User: The target is a DUF2922 domain-containing protein from Clostridium, and the binder is an antibody Fv.

Target sequence: MNNVLVLSFIVEDGSKFNIRITDPKMNLSEDEIRDAMEIIKDESSNVFKKRIVAFNGAEFIETVTNNLF

Starting design: VH: QVQLVESGGGVVRPGRSLRLSCAASGFTFSRYEMNWVRQAPGKGLEWVAYINSRGNVKYYRDSVKGRFTISRDDSKNTLYLQMNSLRTEDTAVYYCARTDYETSSSGKFYLYTDVWGLGTTVTVSS VL: DIVMTQSPLSLSVTPGEPASISCRSSQSLLTDTDENFVDWYLQKPGHSPQLLIYLNSYRASGVPDRFSGSGSGTEYTLKISRVEAEDVGVYYCMQLLRYPRTFGQGTKLEIK

Backbone model:
């Protein structure tokens, strides 16, 4: 079982920018995810050379492999 | 119940300073980004400054950069605008406004400015 | 800076008639996620601005369904299907894609 948290943003040129976090804490509240996204946005011009101007969403992706044989 | 109230406006001569305050009530102030927007007499709206919720990221319109400083004191639920070296073109009603992130049922976050203060008037005249 | 240009700057409307206010941006506000980063505000006489439409598509809480946004890219329209006396005021578009945030010049709506 693999879990990924995808944090999705809009940068100032209108393009989508995603950050993928593998093996995230699974009990994160919406407020905790929002707080993390705010920190990433606030640091974006210094760290990524891209200014994030809006959030596009956050999602958990769970991958389950069922072996038939 | 959610309310923003500005104060500190007045009549001053060019080159002087004023400090505007924006008192917040009815919501958790520390969670919100804040903006100052102004409106010169008979004119439209003009964005002035931004501060993030953590208080460590600030943006200014070019015409006020270096003269104005936005700040916040979360313990007092108050937003500030320190206006130095005032010019006649700074004459306006100044509004504070909060920005919120709304999560839709689809999991998307939306950014919008939903609450505006009542405004405080700054007049800079020689 | 992204320039927002509104037209008309003033209009008079008979109550019950439709109204349209257009806003053009100097560059596209359409994102890779198919959202248009335009908000619409109404400032009623003697009042602070209030949000009407965000992302050119969504009505703010309490805004009647006679208000709607249309358009994409660089051309946007706020539509009022039937103007009422309470709709009097100055309407502004604002782009939120880049800093500095910029407003259109405003469109004053009056009742004939």
């Amino acid at each position: 079982m693999n879990n990924v948290l995808v944090l999705s943003f809009i940068v100032e040129d209108g393009s989508k920018f995603n950050i993928r976090i593998t093996d995230p804490k699974m009990n994160l509240s919406e407020d905790e995810i929002r707080d993390a996204m705010e920190i990433i946005k606030d640091e974006s011009s210094n760290v990524f050379k891209k200014r994030i101007v809006a959030f596009n969403g956050a999602e958990f992706i769970e991958t389950v492999t069922n072996n038939l044989f | 119940q959610v309310q923003l109230v500005e104060s500190g406006g007045g009549v001053v001569r060019p080159g002087r300073s004023l400090r505007l305050s924006c008192a917040a009530s009815g919501f958790t102030f520390s969670r919100y980004e804040m903006n100052w927007v102004r409106q010169a007499p008979g004119k439209g709206l003009e964005w002035v400054a931004y501060i993030n919720s953590r208080g460590n990221v600030k943006y200014y319109r070019d015409s006020v950069k270096g003269r104005f400083t936005i700040s916040r004191d979360d313990s007092k639920n108050t937003l500030y605008l320190q206006m130095n070296s005032l010019r006649t073109e700074d004459t306006a009603v100044y509004y504070c406004a909060r920005t919120d992130y709304e999560t839709s049922s689809s999991g998307k976050f939306y950014l919008y400015t939903d609450v505006w203060g009542l405004g405080t008037t700054v007049t800079v005249s020689s | 800076d992204i320039v927002m240009t509104q037209s008309p700057l003033s209009l008079s409307v008979t109550p019950g008639e439709p109204a349209s206010i257009s806003c053009r941006s100097s560059q596209s506000l359409l994102t890779d996620t198919d959202e248009n980063f335009v908000d619409w505000y109404l400032q009623k006489p003697g009042h602070s601005p209030q949000l009407l439409i965000y992302l050119n598509s969504y009505r703010a809480s309490g805004v009647p369904d006679r208000f709607s946004g249309s358009g994409s890219g660089t051309e946007y329209t706020l539509k009022i299907s039937r103007v009422e006396a309470e709709d009097v005021g100055v309407y502004y578009c604002m782009q939120l894609l880049r800093y500095p945030r910029t407003f259109g010049q405003g469109t004053k709506l009056e009742i004939k």

How does this design sit on the target?

Reply: Every structure and outcome here is computed, and none is backed by experiment. Numbering runs sequentially along each chain; binder residues are marked VH or VL.

VH faces a charged helical surface. VH Glu33 and Tyr50 engage target Lys41, VH Asn52 and Arg54 meet target Asp42, and VH Arg31 pairs with target Asp35. In CDR-H3, VH Tyr101 and Phe109 rest against target Phe55 on a strand. VL covers the strands and loop around target Ile10, Glu12 and Gly14.

User: Tighter or looser binding after VH R54H and Y59D in CDR-H2, with VL T31F in CDR-L1?

Reply: Far looser, by prediction. Originally, VH Arg54 forms salt bridges with target Asp42 and Glu43, VH Tyr59 lies against target Arg51, and VL Thr31 fits against target Ile10 and Gly14. The variant cannot be placed reliably. Lost charge pairing or crowding by phenylalanine could contribute, but no mutation can be singled out.

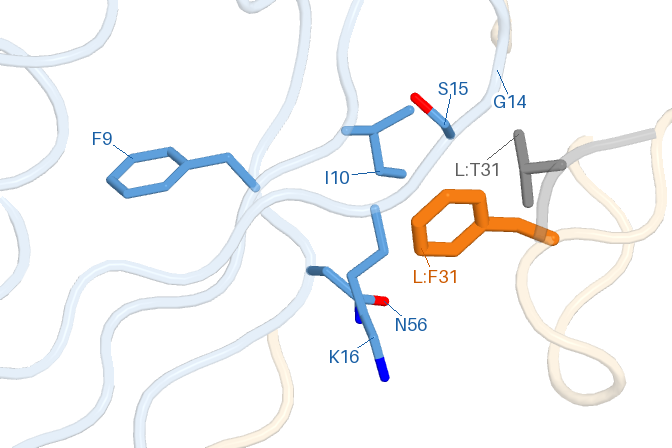
VL T31F near target Ile10 and Gly14, with the old side chain gray, the new one orange and target residues blue. These views use one predicted model apiece and draw its polar contacts as dashes; the description keeps to bonds found in a majority of the models.

User: In what direction, if any, would VH D100K in CDR-H3 move binding?

Reply: Predicted binding stays about put. The aspartate pairs with target Arg34, whereas lysine finds no lasting partner, and VL Phe37 leaves target Ile10. That salt bridge appears dispensable.

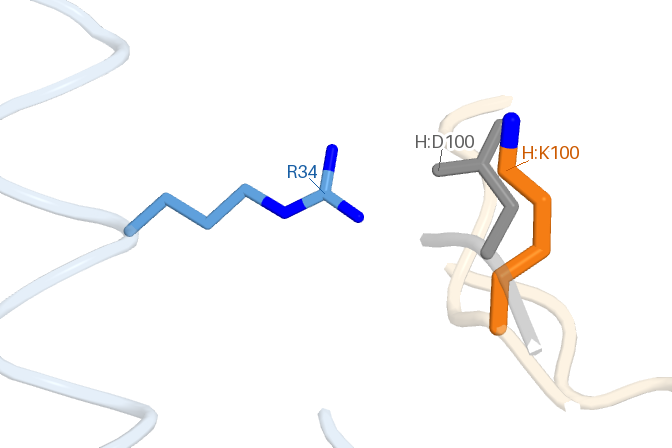
VH D100K with target Arg34.

User: Is VH F109N, also in CDR-H3, a neutral change?

Reply: Yes, it is predicted to be roughly neutral. The ring nestles against target Met37, Phe55 and Gly57, while asparagine only grazes target Phe55 and Asn56. The contacts don't explain why losing that packing costs so little.

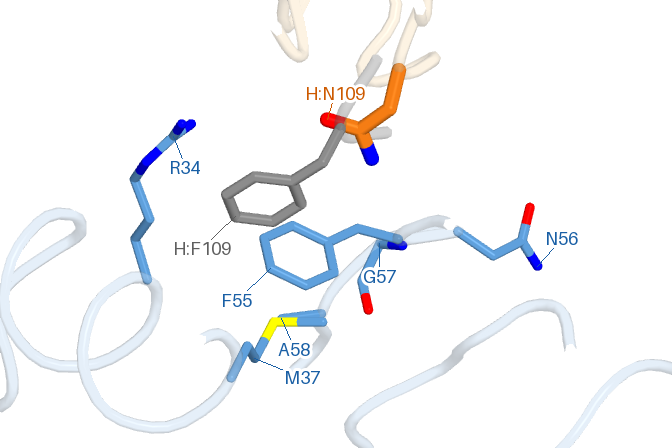
VH F109N with target Met37, Phe55, Asn56 and Gly57.

User: Is the variant with VH R54K, Y59S and T103E worth pursuing?

Reply: Not for binding, which is computed to be about unchanged. VH Lys54 gives up arginine's salt bridges, and VH Glu103 in CDR-H3 puts a like charge near target Glu30. Meanwhile, VH Ser59 replaces packing with a hydrogen bond to target Arg51, and VL Tyr99 gains contact with target Glu12 and Arg51. Gains and losses may cancel.

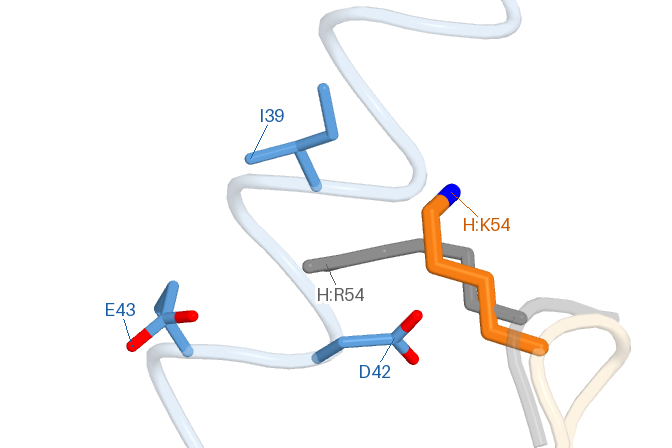
VH R54K with target Ile39, Asp42 and Glu43.

User: Do VH N52E, N56Q and D100L together impair binding?

Reply: Yes, predicted binding is severely impaired. In the running best, VH Asn52 hydrogen-bonds to target Asp42, VH Asn56 brushes target Asp42 and Glu43, and VH Asp100 pairs with target Arg34. No dependable pose emerges for the variant. Adding glutamate to CDR-H2 beside an acidic patch plausibly causes repulsion, though this step doesn't isolate it.

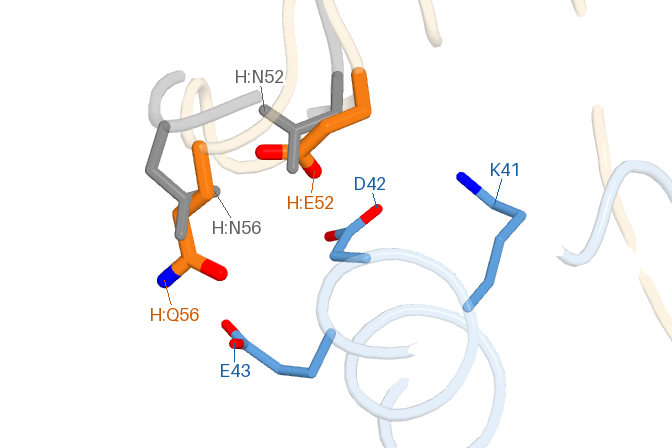
VH N52E and N56Q laid onto the earlier design's pose, with target Lys41, Asp42 and Glu43.

User: Relative to the running best, is VL T31S tighter or looser?

Reply: Neither; modelled affinity roughly matches. Serine keeps threonine's contacts with target Ile10 and Gly14, so the methyl group seems unnecessary. Elsewhere, VH Arg54 loses its salt bridge to target Glu43.

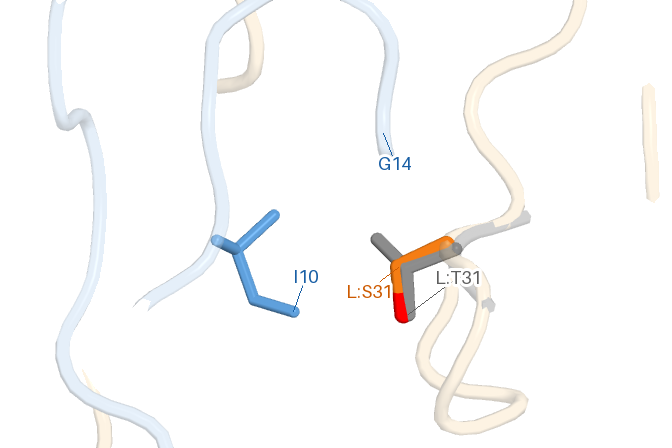
VL T31S with target Ile10 and Gly14.

User: Tighter or looser after VH S105Y, K108S and Y110F in CDR-H3?

Reply: Neither, really, in the prediction. VH Tyr105 reaches target Glu30, where serine has no regular contact. VH position 108 still only skims target Asn56, and neither ring at VH position 110 holds onto the target. These changes look peripheral.

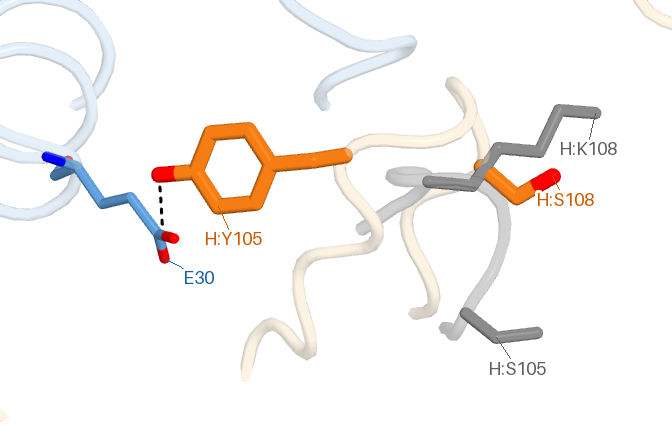
VH S105Y and K108S with target Glu30, the old binder laid onto the new pose.

User: Which way, if any, would VH N52M and Y101V with VL F37V move binding?

Reply: Steeply downward, as modelled. The mutations replace VH Asn52, bonded to target Asp42; the VH Tyr101 ring, against target Lys41 and Phe55; and the VL Phe37 ring in CDR-L1, against target Ile10 and Ala54. The variant's placement is uncertain. Valines may be too small to fill those spaces, and methionine cannot mimic the amide, but the effects are inseparable here.

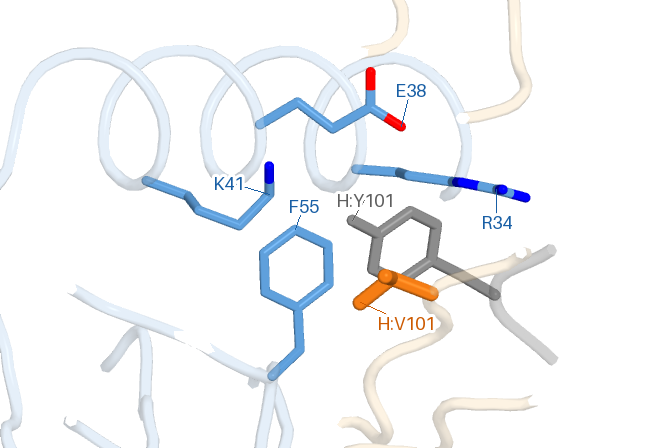
VH Y101V laid onto the earlier design's pose, with target Arg34, Glu38, Lys41 and Phe55.

User: Is VL R98Y in CDR-L3 neutral as far as binding goes?

Reply: Yes, it is expected to be about neutral. Tyrosine keeps arginine's contact with target Glu12 and adds target Asp13, while VL Leu97 and Tyr99 also gain contacts. Extra contact around this loop apparently brings little.

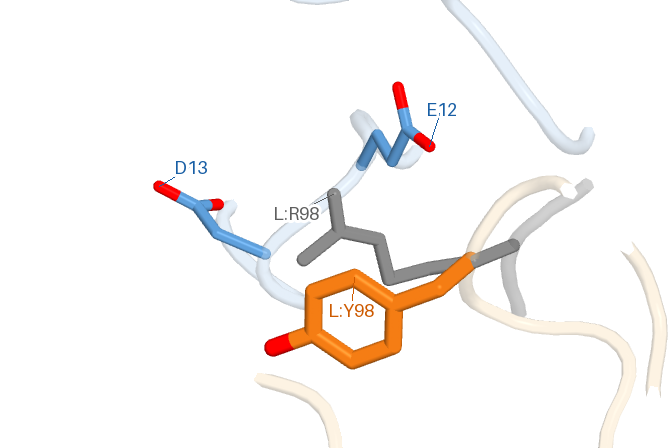
VL R98Y with target Glu12 and Asp13.

User: Is VH Y50S in CDR-H2 worth pursuing for binding?

Reply: No, it is predicted to bind worse. Tyrosine hydrogen-bonds to target Lys41, and serine's hydroxyl presumably falls short. VH Asn52 also loses its packing against target Asp42, and VH Asp100 its salt bridge. The starting design remains the running best.

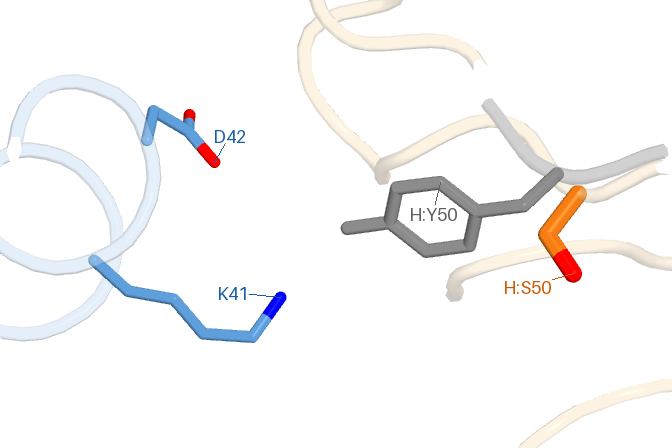
VH Y50S with target Lys41 and Asp42.

User: Does VL T33V in CDR-L1 impair binding?

Reply: No, it improves predicted binding and becomes the running best. Both side chains touch target Ile10, Lys16 and Asn56, but swapping a hydroxyl for a methyl probably suits the isoleucine and lysine's hydrocarbon stem. Elsewhere, VH Lys108 settles against target Asn56, and VH Tyr101 loses a backbone hydrogen bond to target Arg34.

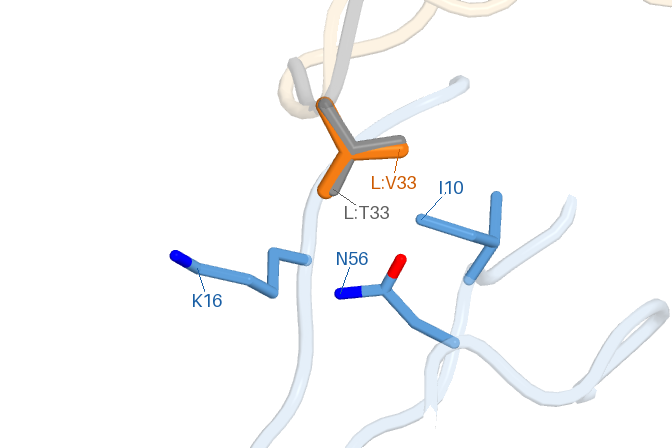
VL T33V with target Ile10, Lys16 and Asn56.

User: Against that running best, is VH S104D in CDR-H3 tighter or looser?

Reply: Tighter by prediction, so it is carried forward. Neither serine nor aspartate contacts the target consistently. However, VH Tyr101 gains a hydrogen bond to the backbone of target Phe55, and VH Lys108 gains one to target Asn56. The effect may be indirect, through the loop's shape.

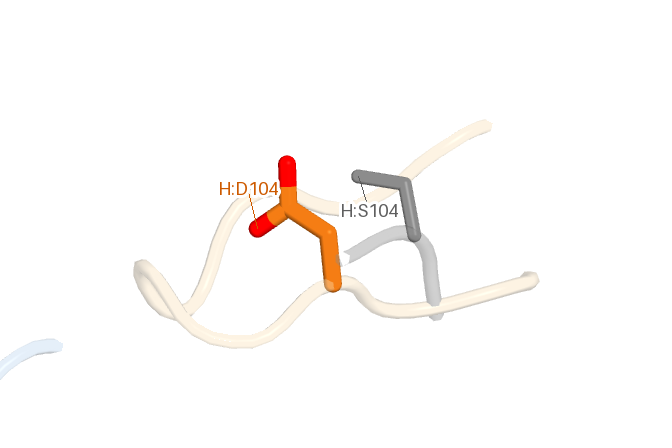
VH S104D, with no target residue near enough to draw.

User: Tighter or looser after VH L111P in the same loop?

Reply: Much looser, as computed, so it is dropped. Leucine and proline both sit at the fringe of target Val53 and Ala54. Yet VH Tyr101 loses its contact with target Arg34 and its bond to target Phe55, although VH Phe109 and VL Asp32 gain bonds to the target's backbone. Proline's constrained backbone may distort CDR-H3.

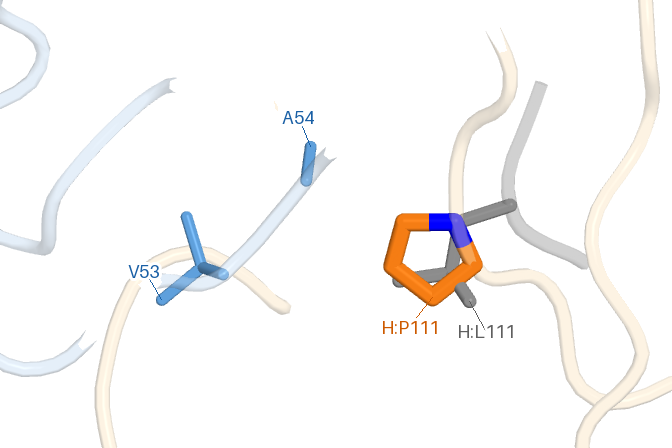
VH L111P with target Val53 and Ala54, the old binder laid onto the new pose.

User: In what direction, if any, would VH Y32H, S53T and D100N, one in each VH CDR, move binding?

Reply: Upward in the prediction, making this the running best. VH Thr53 keeps serine's hydrogen bond to target Glu38 and adds packing there. VH Asn100 trades the salt bridge with target Arg34 for a glancing contact, and VH position 32 has no persistent contact either way. Nearby, VH Arg31 gains a salt bridge to target Glu38 and a backbone hydrogen bond to target Arg34. A closer fit along the helix seems likely, but the credit belongs to the set.

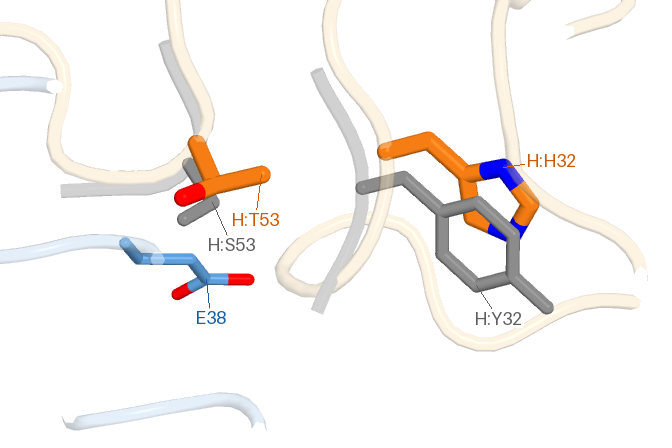
VH S53T and Y32H with target Glu38.

User: Is VH T99D in CDR-H3 a neutral change?

Reply: Yes, predicted binding is about the same, and the mutation is not kept. Neither side chain engages the target steadily, and a new contact between VH Leu111 and target Ala54 brings no evident benefit.

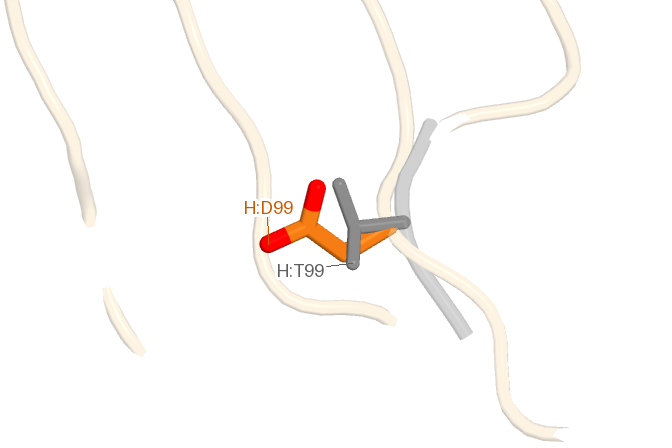
VH T99D, with no target residue near enough to draw.

User: Which design comes out best overall?

Reply: The one carrying VL T33V with VH Y32H, S53T, D100N and S104D. It is predicted to bind far better than the start, with a confidently modelled interface.

Final design: VH: QVQLVESGGGVVRPGRSLRLSCAASGFTFSRHEMNWVRQAPGKGLEWVAYINTRGNVKYYRDSVKGRFTISRDDSKNTLYLQMNSLRTEDTAVYYCARTNYETDSSGKFYLYTDVWGLGTTVTVSS VL: DIVMTQSPLSLSVTPGEPASISCRSSQSLLTDVDENFVDWYLQKPGHSPQLLIYLNSYRASGVPDRFSGSGSGTEYTLKISRVEAEDVGVYYCMQLLRYPRTFGQGTKLEIK

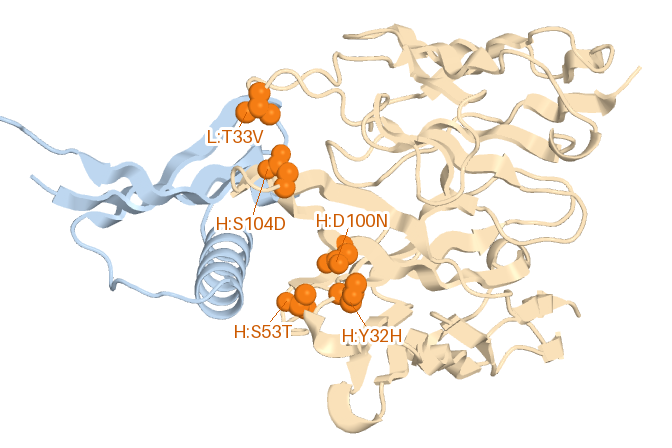
The whole final complex, with the target pale blue, the binder pale orange and side chains that differ from the start as orange spheres.

User: What does this target want from a binder?

Reply: Along the helical face, the predictions favor complementary charges and hydrogen bonds: VH Arg31 for target Asp31, Asp35 and Glu38; VH Glu33 and the long reach of VH Tyr50 for target Lys41; VH Asn52 and Arg54 for target Asp42; and a small hydroxyl side chain at VH position 53 for target Glu38.

On the strands, they favor nonpolar packing, with VL Val33 and Phe37 at target Ile10 and VH Tyr101 at target Phe55, alongside backbone hydrogen bonds from VL Asp32 and VH Gly107 and Phe109. They also favor aspartate at VH position 104, despite its lack of direct contact. The VH Phe109 ring and the salt bridge from VH position 100 appear optional.

They disfavor shortening VH Tyr50 to serine and placing proline at VH position 111. Less certainly, since these come from combined mutations, they argue against acids at VH positions 52 and 59, bulk at VL position 31, and shrinking VH Tyr101 or VL Phe37.